Client: The target is Hypoxic response protein 1, with this sequence: MSGGLARLVKDVMTREVLAVSPSTSVYRTAILMAERGVGSCVILSDEKLVGIVTERDFVRRVLAKGLPPRRTRVEKIMTSPVTVIGENATLEEAIEVMADQNVKRLVVVGDSGVTGIISVSDLIKVMGKTEADLSRLPRIFLARETER

My starting nanobody is: EVQLLESGGGLVQPGGSLRLSCAASGRTSSVKEMGWFRQAPGKGREFVATIRLTGGLTYYGDSVKGRFTISRDNSKNTAYLQMNSLRAEDTAVYYCAAGERYTYGTLMNGNADYWGQGTQVTVSS

The predicted pose of the binder on its target:
């Protein structure tokens, strides 16, 4: 079957990646993320990947801390350095990195820099369509909700 | 702790080849990326190559791209640097380096968690 080829990160990843500069305000970053319908945004400085922010970071690091979104630069609350994976890695390798580094998404890099983002949601969609198929995923992908 | 031991250095004629090895020992499960730097007499330390132990993502310095190939054998916790088409300017002490993170640019920029003691490579007629 043609589907017997190993699936690669580049075959599953989200290719449209929103990027902003480190000096962009949290407010403007949130507007761009909302307009694009994305849950994360990378930060590039001189075309180099320097950080990532997520919607959860805005809740935890901005709103919960009482910081003013219009006057807070994204670089002040971004995650840095960024955990990455190559676009030619296998999905199994992406799962391994996510579990080892305790992250639910990876920025994907290729020859020309950032080429995508791959998330647990992307992996779940590809690997299974039922709750029974989810039992094959690493415990970290399924256990985070019990830690509240 | 992790210890890195380089081997495979030596004297070689221009145009020749050498293969360096770097074996990691100790708490090797923490090692996620390995690489090579080099330092010629009177020069600063220069990035040569890195490889991720998971996913195999590689980076090369501009001066060695196309001539050197980095690889790994995860079962032996070992990284290799195949150096082909060697030139006099490749003469240097080559240092193995290792990092504990899968983060962009960290090891390549010299932010290593562990360093080896170095192995001499001399390219001379």
């Amino acid at each position: 079957m043609s589907g017997g080829l190993a699936r690669l990160v580049k075959d599953v990843m989200t290719r449209e990646v929103l990027a902003v500069s480190p000096s962009t305000s949290v407010y403007r970053t949130a507007i761009l993320m909302a307009e694009r319908g994305v849950g994360s945004c990378v930060i590039l400085s001189d075309e180099k990947l320097v950080g990532i922010v997520t919607e959860r970071d805005f809740v935890r690091r901005v709103l919960a801390k009482g910081l003013p979104p219009r006057r807070t630069r994204v670089e002040k609350i971004m995650t840095s350095p960024v955990t990455v994976i190559g676009e030619n890695a296998t999905l199994e390798e992406a799962i391994e990195v996510m579990a080892d580094q305790n992250v639910k998404r990876l920025v994907v890099v290729g020859d020309s820099g950032v080429t995508g983002i791959i998330s647990v949601s992307d992996l779940i969609k590809v690997m299974g369509k039922t709750e029974a198929d989810l039992s094959r995923l690493p415990r970290i992908f399924l256990a985070r909700e019990t830690e509240r | 702790e992790v210890q890195l031991l380089e081997s495979g250095g030596g004297l070689v004629q221009p145009g020749g080849s050498l293969r360096l090895s770097c074996a990691a020992s100790g708490r090797t499960s923490s090692v996620k990326e390995m690489g090579w730097f080099r330092q010629a007499p009177g020069k600063g330390r220069e990035f040569v190559a890195t490889i991720r132990l998971t996913g195999g993502l590689t980076y090369y310095g501009d001066s060695v791209k196309g001539r050197f190939t980095i690889s790994r054998d995860n079962s032996k916790n070992t990284a290799y640097l195949q150096m082909n088409s060697l030139r006099a300017e490749d003469t240097a002490v080559y240092y193995c380096a290792a990092g504990e993170r899968y983060t962009y640019g960290t090891l390549m920029n010299g932010n290593a968690d562990y360093w080896g003691q170095g192995t001499q490579v001399t390219v001379s007629s």

Consultant: All structures and binding effects here are model predictions, so experiments might show something different.

Client: Numbering sequentially along each chain, does Y104F improve the nanobody's affinity?

Consultant: No, predicted affinity drops. Tyr104 in CDR3 rests against the target's Leu49, Val84 and Val109, and makes a backbone hydrogen bond with its Val82. Phenylalanine, lacking the hydroxyl, keeps all but the Val109 contact. Elsewhere, the binder's Thr54 loses its packing and hydrogen bond with target Glu96, and its Arg101 stops bonding to target Gln101. The hydroxyl may help seat the whole binder.

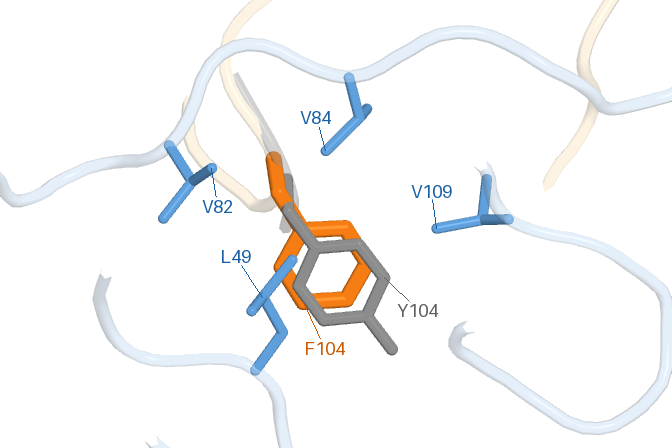
Y104F near target Leu49, Val82, Val84 and Val109, with the old side chain gray, the new one orange and target residues blue. Each close-up shows one of several predicted models, with close polar atoms joined by dashes; the text counts only contacts that most of the models share.

Client: Does the G55Y mutant gain or lose affinity?

Consultant: It loses a great deal of predicted affinity. Gly55 in CDR2 only grazes the target's Ala89 and Glu93, and with tyrosine there is no reliable binding pose. A large ring probably has no room.

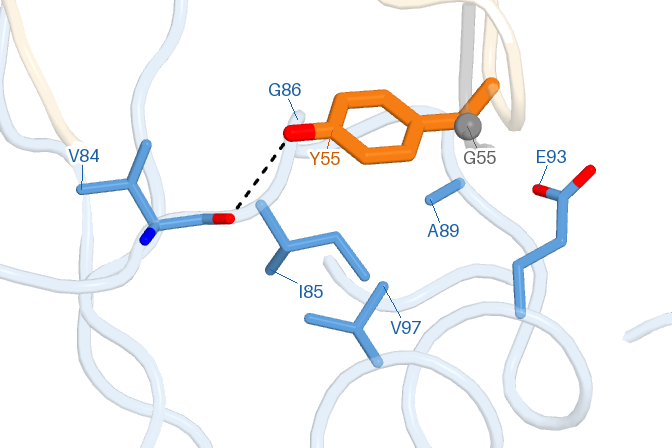
G55Y near target Ile85, Ala89 and Glu93.

Client: Rate L57I as positive, negative or null for affinity.

Consultant: Strongly negative, by prediction. Leu57 in CDR2 lies against the target's Gly86 and Val109, whereas the mutant cannot be placed with confidence. Isoleucine is similarly hydrophobic but branches nearer the backbone, so shape seems to matter.

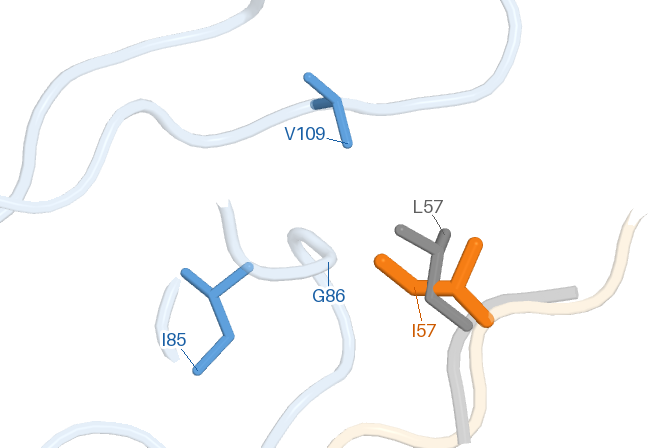
L57I near target Ile85, Gly86 and Val109.

Client: Would ordering G55R give me a better binder?

Consultant: No, a much worse one is expected. Arginine might seem a good partner for the target's Glu93, which glycine brushes, but no convincing complex emerges. Any charge attraction presumably cannot pay for the bulk.

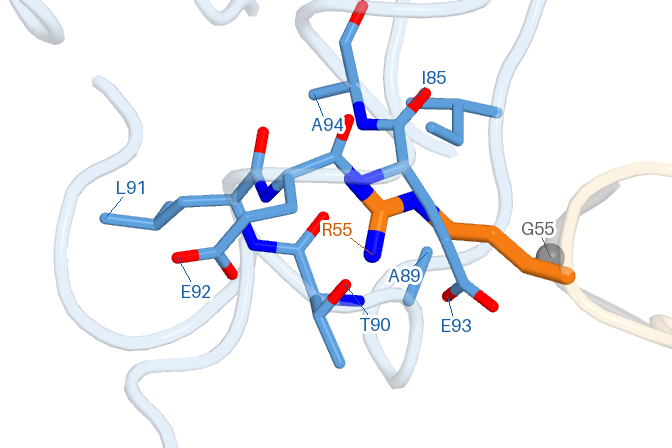
G55R laid onto the incumbent's pose, near target Ala89, Glu92 and Glu93.

Client: Does R52N improve affinity?

Consultant: No, computed affinity falls sharply. Arg52 in CDR2 hydrogen-bonds to the backbone of target Val84; with asparagine, the binding pose becomes uncertain. The shorter side chain may not reach that valine.

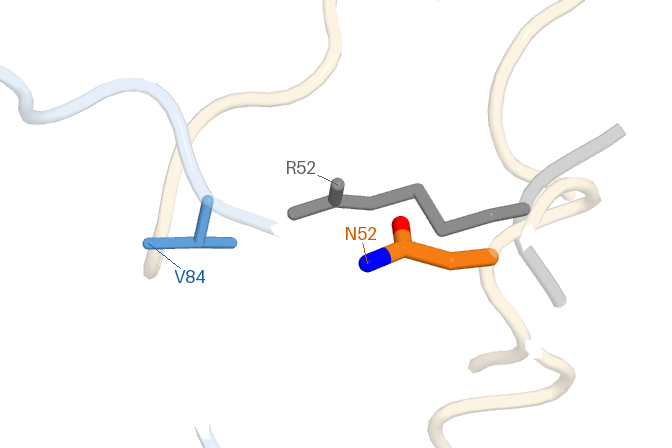
R52N near target Val84.

Client: Is T103L a gain or a loss?

Consultant: A large predicted loss. Thr103 in CDR3 nestles against the target's Pro81 and Val82, and the leucine mutant has no dependable pose. Threonine's compact, branched shape may suit this extended stretch of loop better.

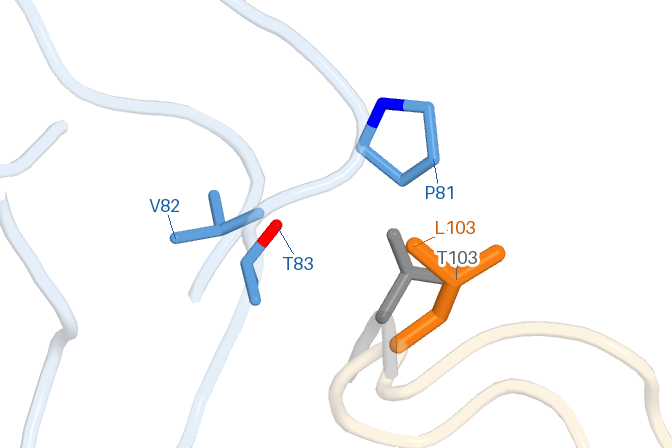
T103L near target Pro81, Val82 and Thr83.

Client: How do you rate Y102N?

Consultant: Negative, the predictions say. Tyr102 in CDR3 makes a backbone-to-backbone hydrogen bond with target Val84 and lays its ring against the target's Val97 and Gln101. Asparagine leaves the docking unresolved. It could offer the same backbone bond, so the missing ring is the likelier problem.

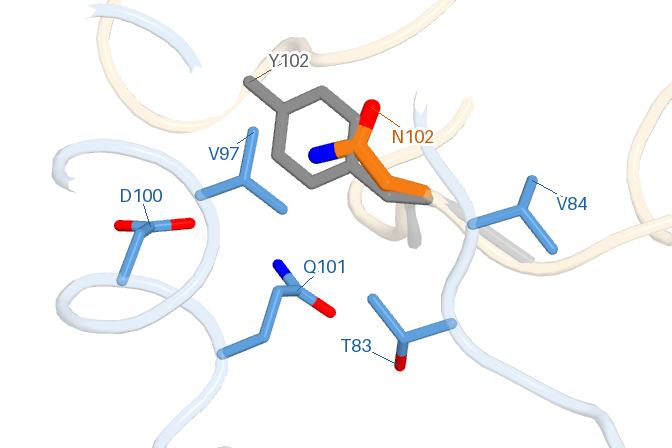
Y102N near target Val84, Val97 and Gln101.

Client: Would G55S beat the incumbent?

Consultant: No, it is predicted to bind far worse. Even little serine yields no trustworthy pose. With tyrosine and arginine also failing, I infer that the spot beside target Ala89 and Glu93 has no space for a side chain, or that the loop needs a backbone bend that favors glycine.

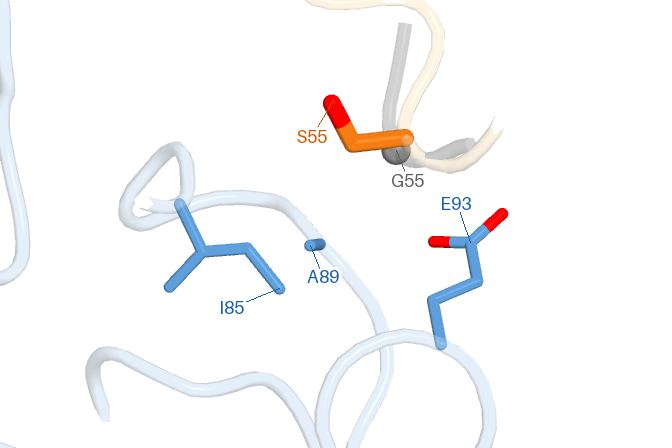
G55S laid onto the incumbent's pose, near target Ile85, Ala89 and Glu93.

Client: Does affinity improve with T54D?

Consultant: No, modelled affinity drops steeply. Thr54 in CDR2 sits against the target's Glu93, Glu96 and Val97, hydrogen-bonding to Glu96. The aspartate mutant finds no clear pose, plausibly because it brings a negative charge up to two glutamates.

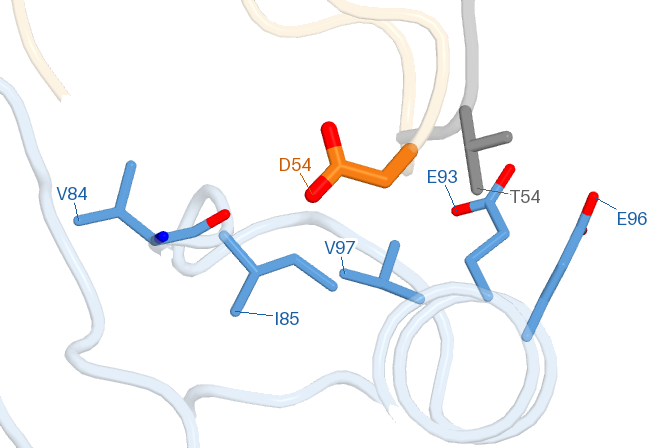
T54D laid onto the incumbent's pose, near target Glu93, Glu96 and Val97.

Client: Does E100R gain or lose affinity?

Consultant: It gains predicted affinity and becomes the incumbent. The contacts don't explain why: this CDR3 position only skims target Gln101 with either residue, while the binder's Arg101 loses its hydrogen bond to Gln101 and its Tyr104 loses contact with target Val109. Reversing the charge might suit an acidic target surface, but that is a guess.

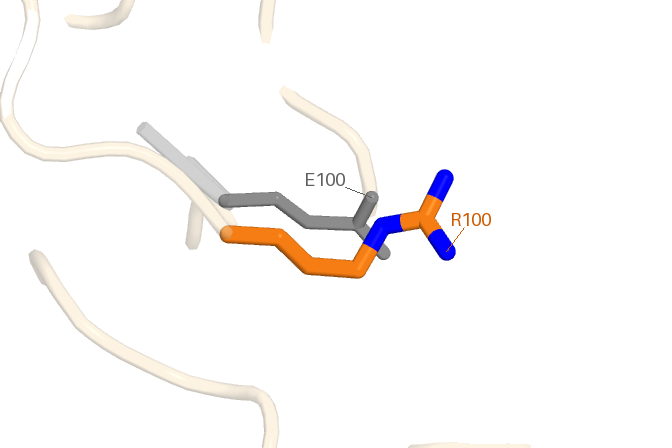
E100R, with no target residue close enough to be drawn.

Client: Positive, negative or null for R52M?

Consultant: Positive in the predictions, so it joins E100R in the incumbent. Methionine trades arginine's hydrogen bond to the target's Val84 backbone for packing against that residue. The binder's Gly55 gains a backbone hydrogen bond to target Glu93, though its Thr54 and Leu57 no longer press on target Glu96 and Val109, respectively. Given the asparagine result, length seems to matter more than polarity here.

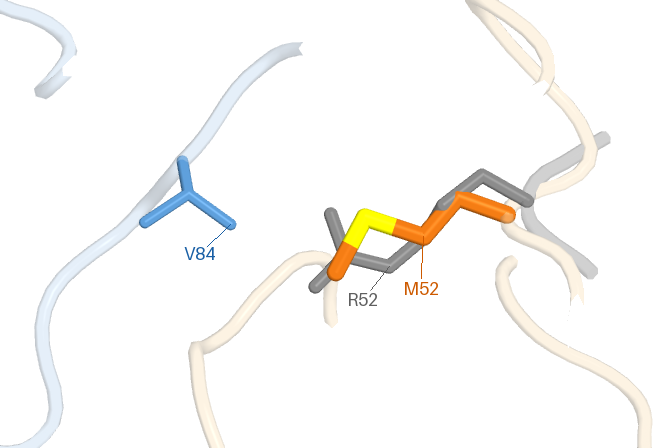
R52M near target Val84.

Client: Would ordering Y102W get me a better binder?

Consultant: No, a far weaker one is predicted. Tyrosine fits against the target's Val97 and Gln101, but tryptophan gives no credible complex. Since smaller asparagine also loses, the site probably wants a ring of about tyrosine's size.

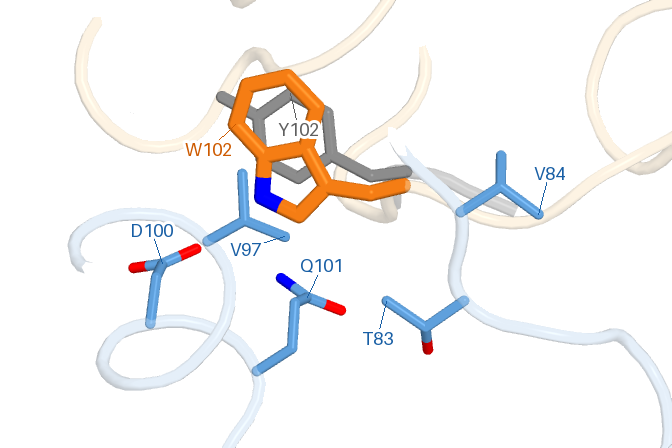
Y102W near target Val84, Val97 and Gln101.

Client: Does T106F raise affinity?

Consultant: No, expected affinity falls a long way. Thr106 in CDR3 lightly touches target Pro81, and phenylalanine holds no consistent contact. The binder's Leu57 regains target Val109, but its Met52 comes off target Val84. Those shifts hardly explain so large a drop; the ring may disturb the loop.

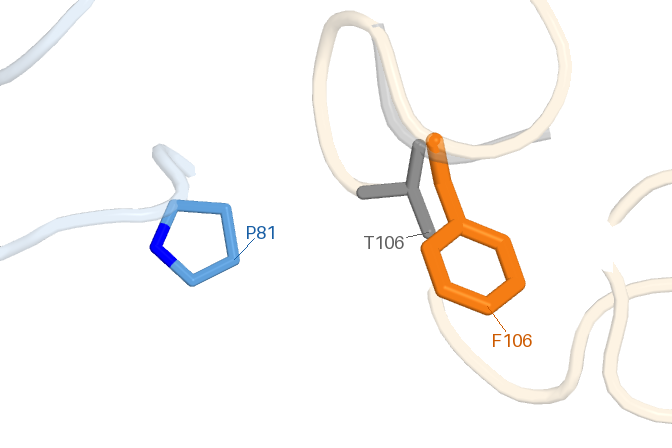
T106F near target Pro81.

Client: Gain or loss for R101E?

Consultant: A computed loss. The incumbent's Arg101, in CDR3, only brushes target Gln101, and glutamate brushes that residue and Pro81. The binder's Thr54 even gains packing and a hydrogen bond with target Glu96, so contacts don't account for the result. Added negative charge may be unwelcome.

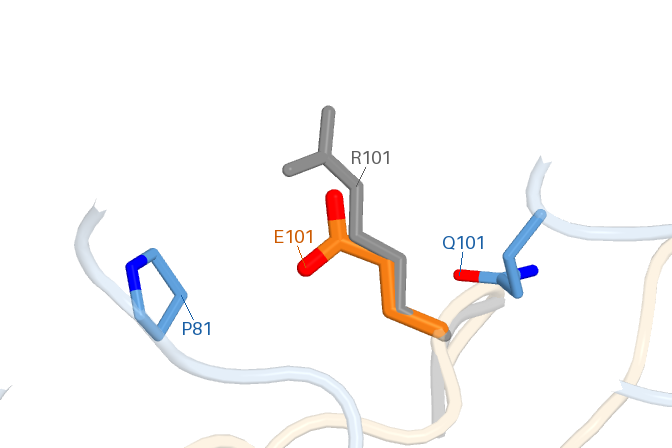
R101E near target Pro81 and Gln101.

Client: What is your rating for R100A?

Consultant: Strongly negative, as modelled. The binder's Arg100 has only marginal contact with target Gln101, yet alanine leaves no well-defined pose. Glutamate supported one, so charge alone cannot be the story; a long side chain may help shape CDR3.

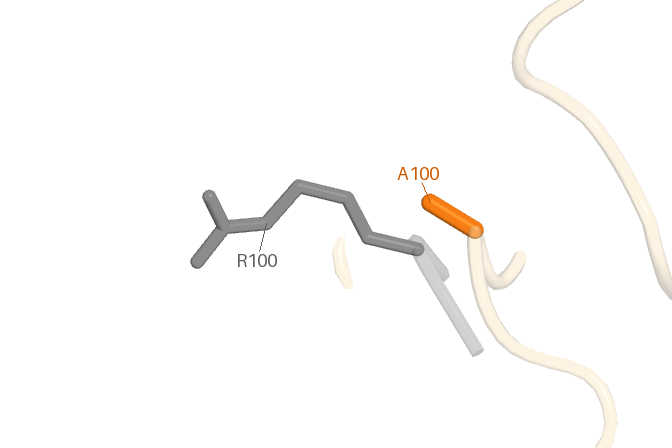
R100A, with no target residue close enough to be drawn.

Client: Would Y59F be a better binder than the incumbent?

Consultant: Yes, it is predicted to be better, and the change is kept. Tyr59 in CDR2 only skirts the target's Val84 and Val109, while phenylalanine settles against Val109. The binder's Leu57 also regains that valine, and its Thr54 packs against and hydrogen-bonds to target Glu96. Dropping the hydroxyl probably lets the ring sit more comfortably on a hydrophobic patch.

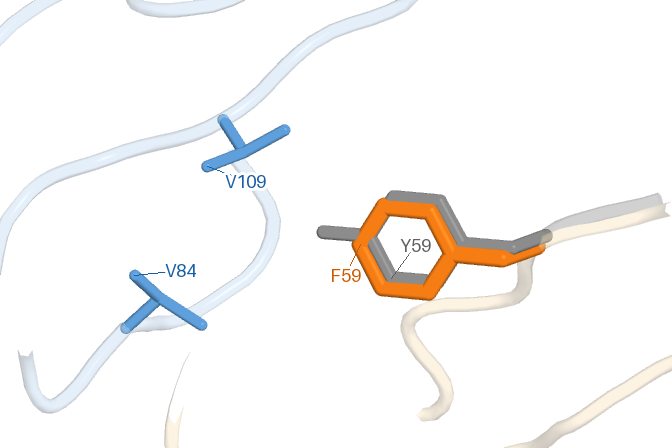
Y59F near target Val84 and Val109.

Client: Which design is best overall?

Consultant: The one combining E100R, R52M and Y59F, which has a confidently modelled interface and is predicted to bind far better than the start: EVQLLESGGGLVQPGGSLRLSCAASGRTSSVKEMGWFRQAPGKGREFVATIMLTGGLTFYGDSVKGRFTISRDNSKNTAYLQMNSLRAEDTAVYYCAAGRRYTYGTLMNGNADYWGQGTQVTVSS

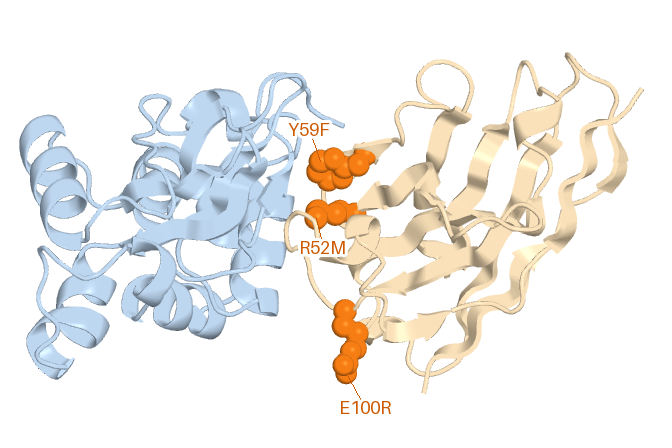
The final complex, with the target pale blue, the binder pale orange and the side chains that differ from the start as orange spheres.

Client: What does this target want from a binder?

Consultant: The predictions favor a CDR3 that pairs with the target's backbone, Tyr102 with Val84 and Tyr104 with Val82. Both positions prefer tyrosine, the first covering target Val97 and Gln101, the second target Leu49 and Val84, with compact Thr103 between them.

In CDR2, they favor nonpolar side chains of the proper shape: long Met52 on target Val84, and Leu57 and Phe59 on target Val109. Beside the target's acidic helix, they favor small, neutral Thr54 bonding to Glu96 and bare Gly55 bonding to Glu93. In CDR1, Lys32 forms a salt bridge with target Asp100, though no mutant tests it.

Arginine is preferred at binder positions 100 and 101 despite little direct contact. The changes to avoid are acidic residues there or at 54, a side chain at 55, shortening at 52 or 100, resizing at 102, and extra bulk at 103 or 106.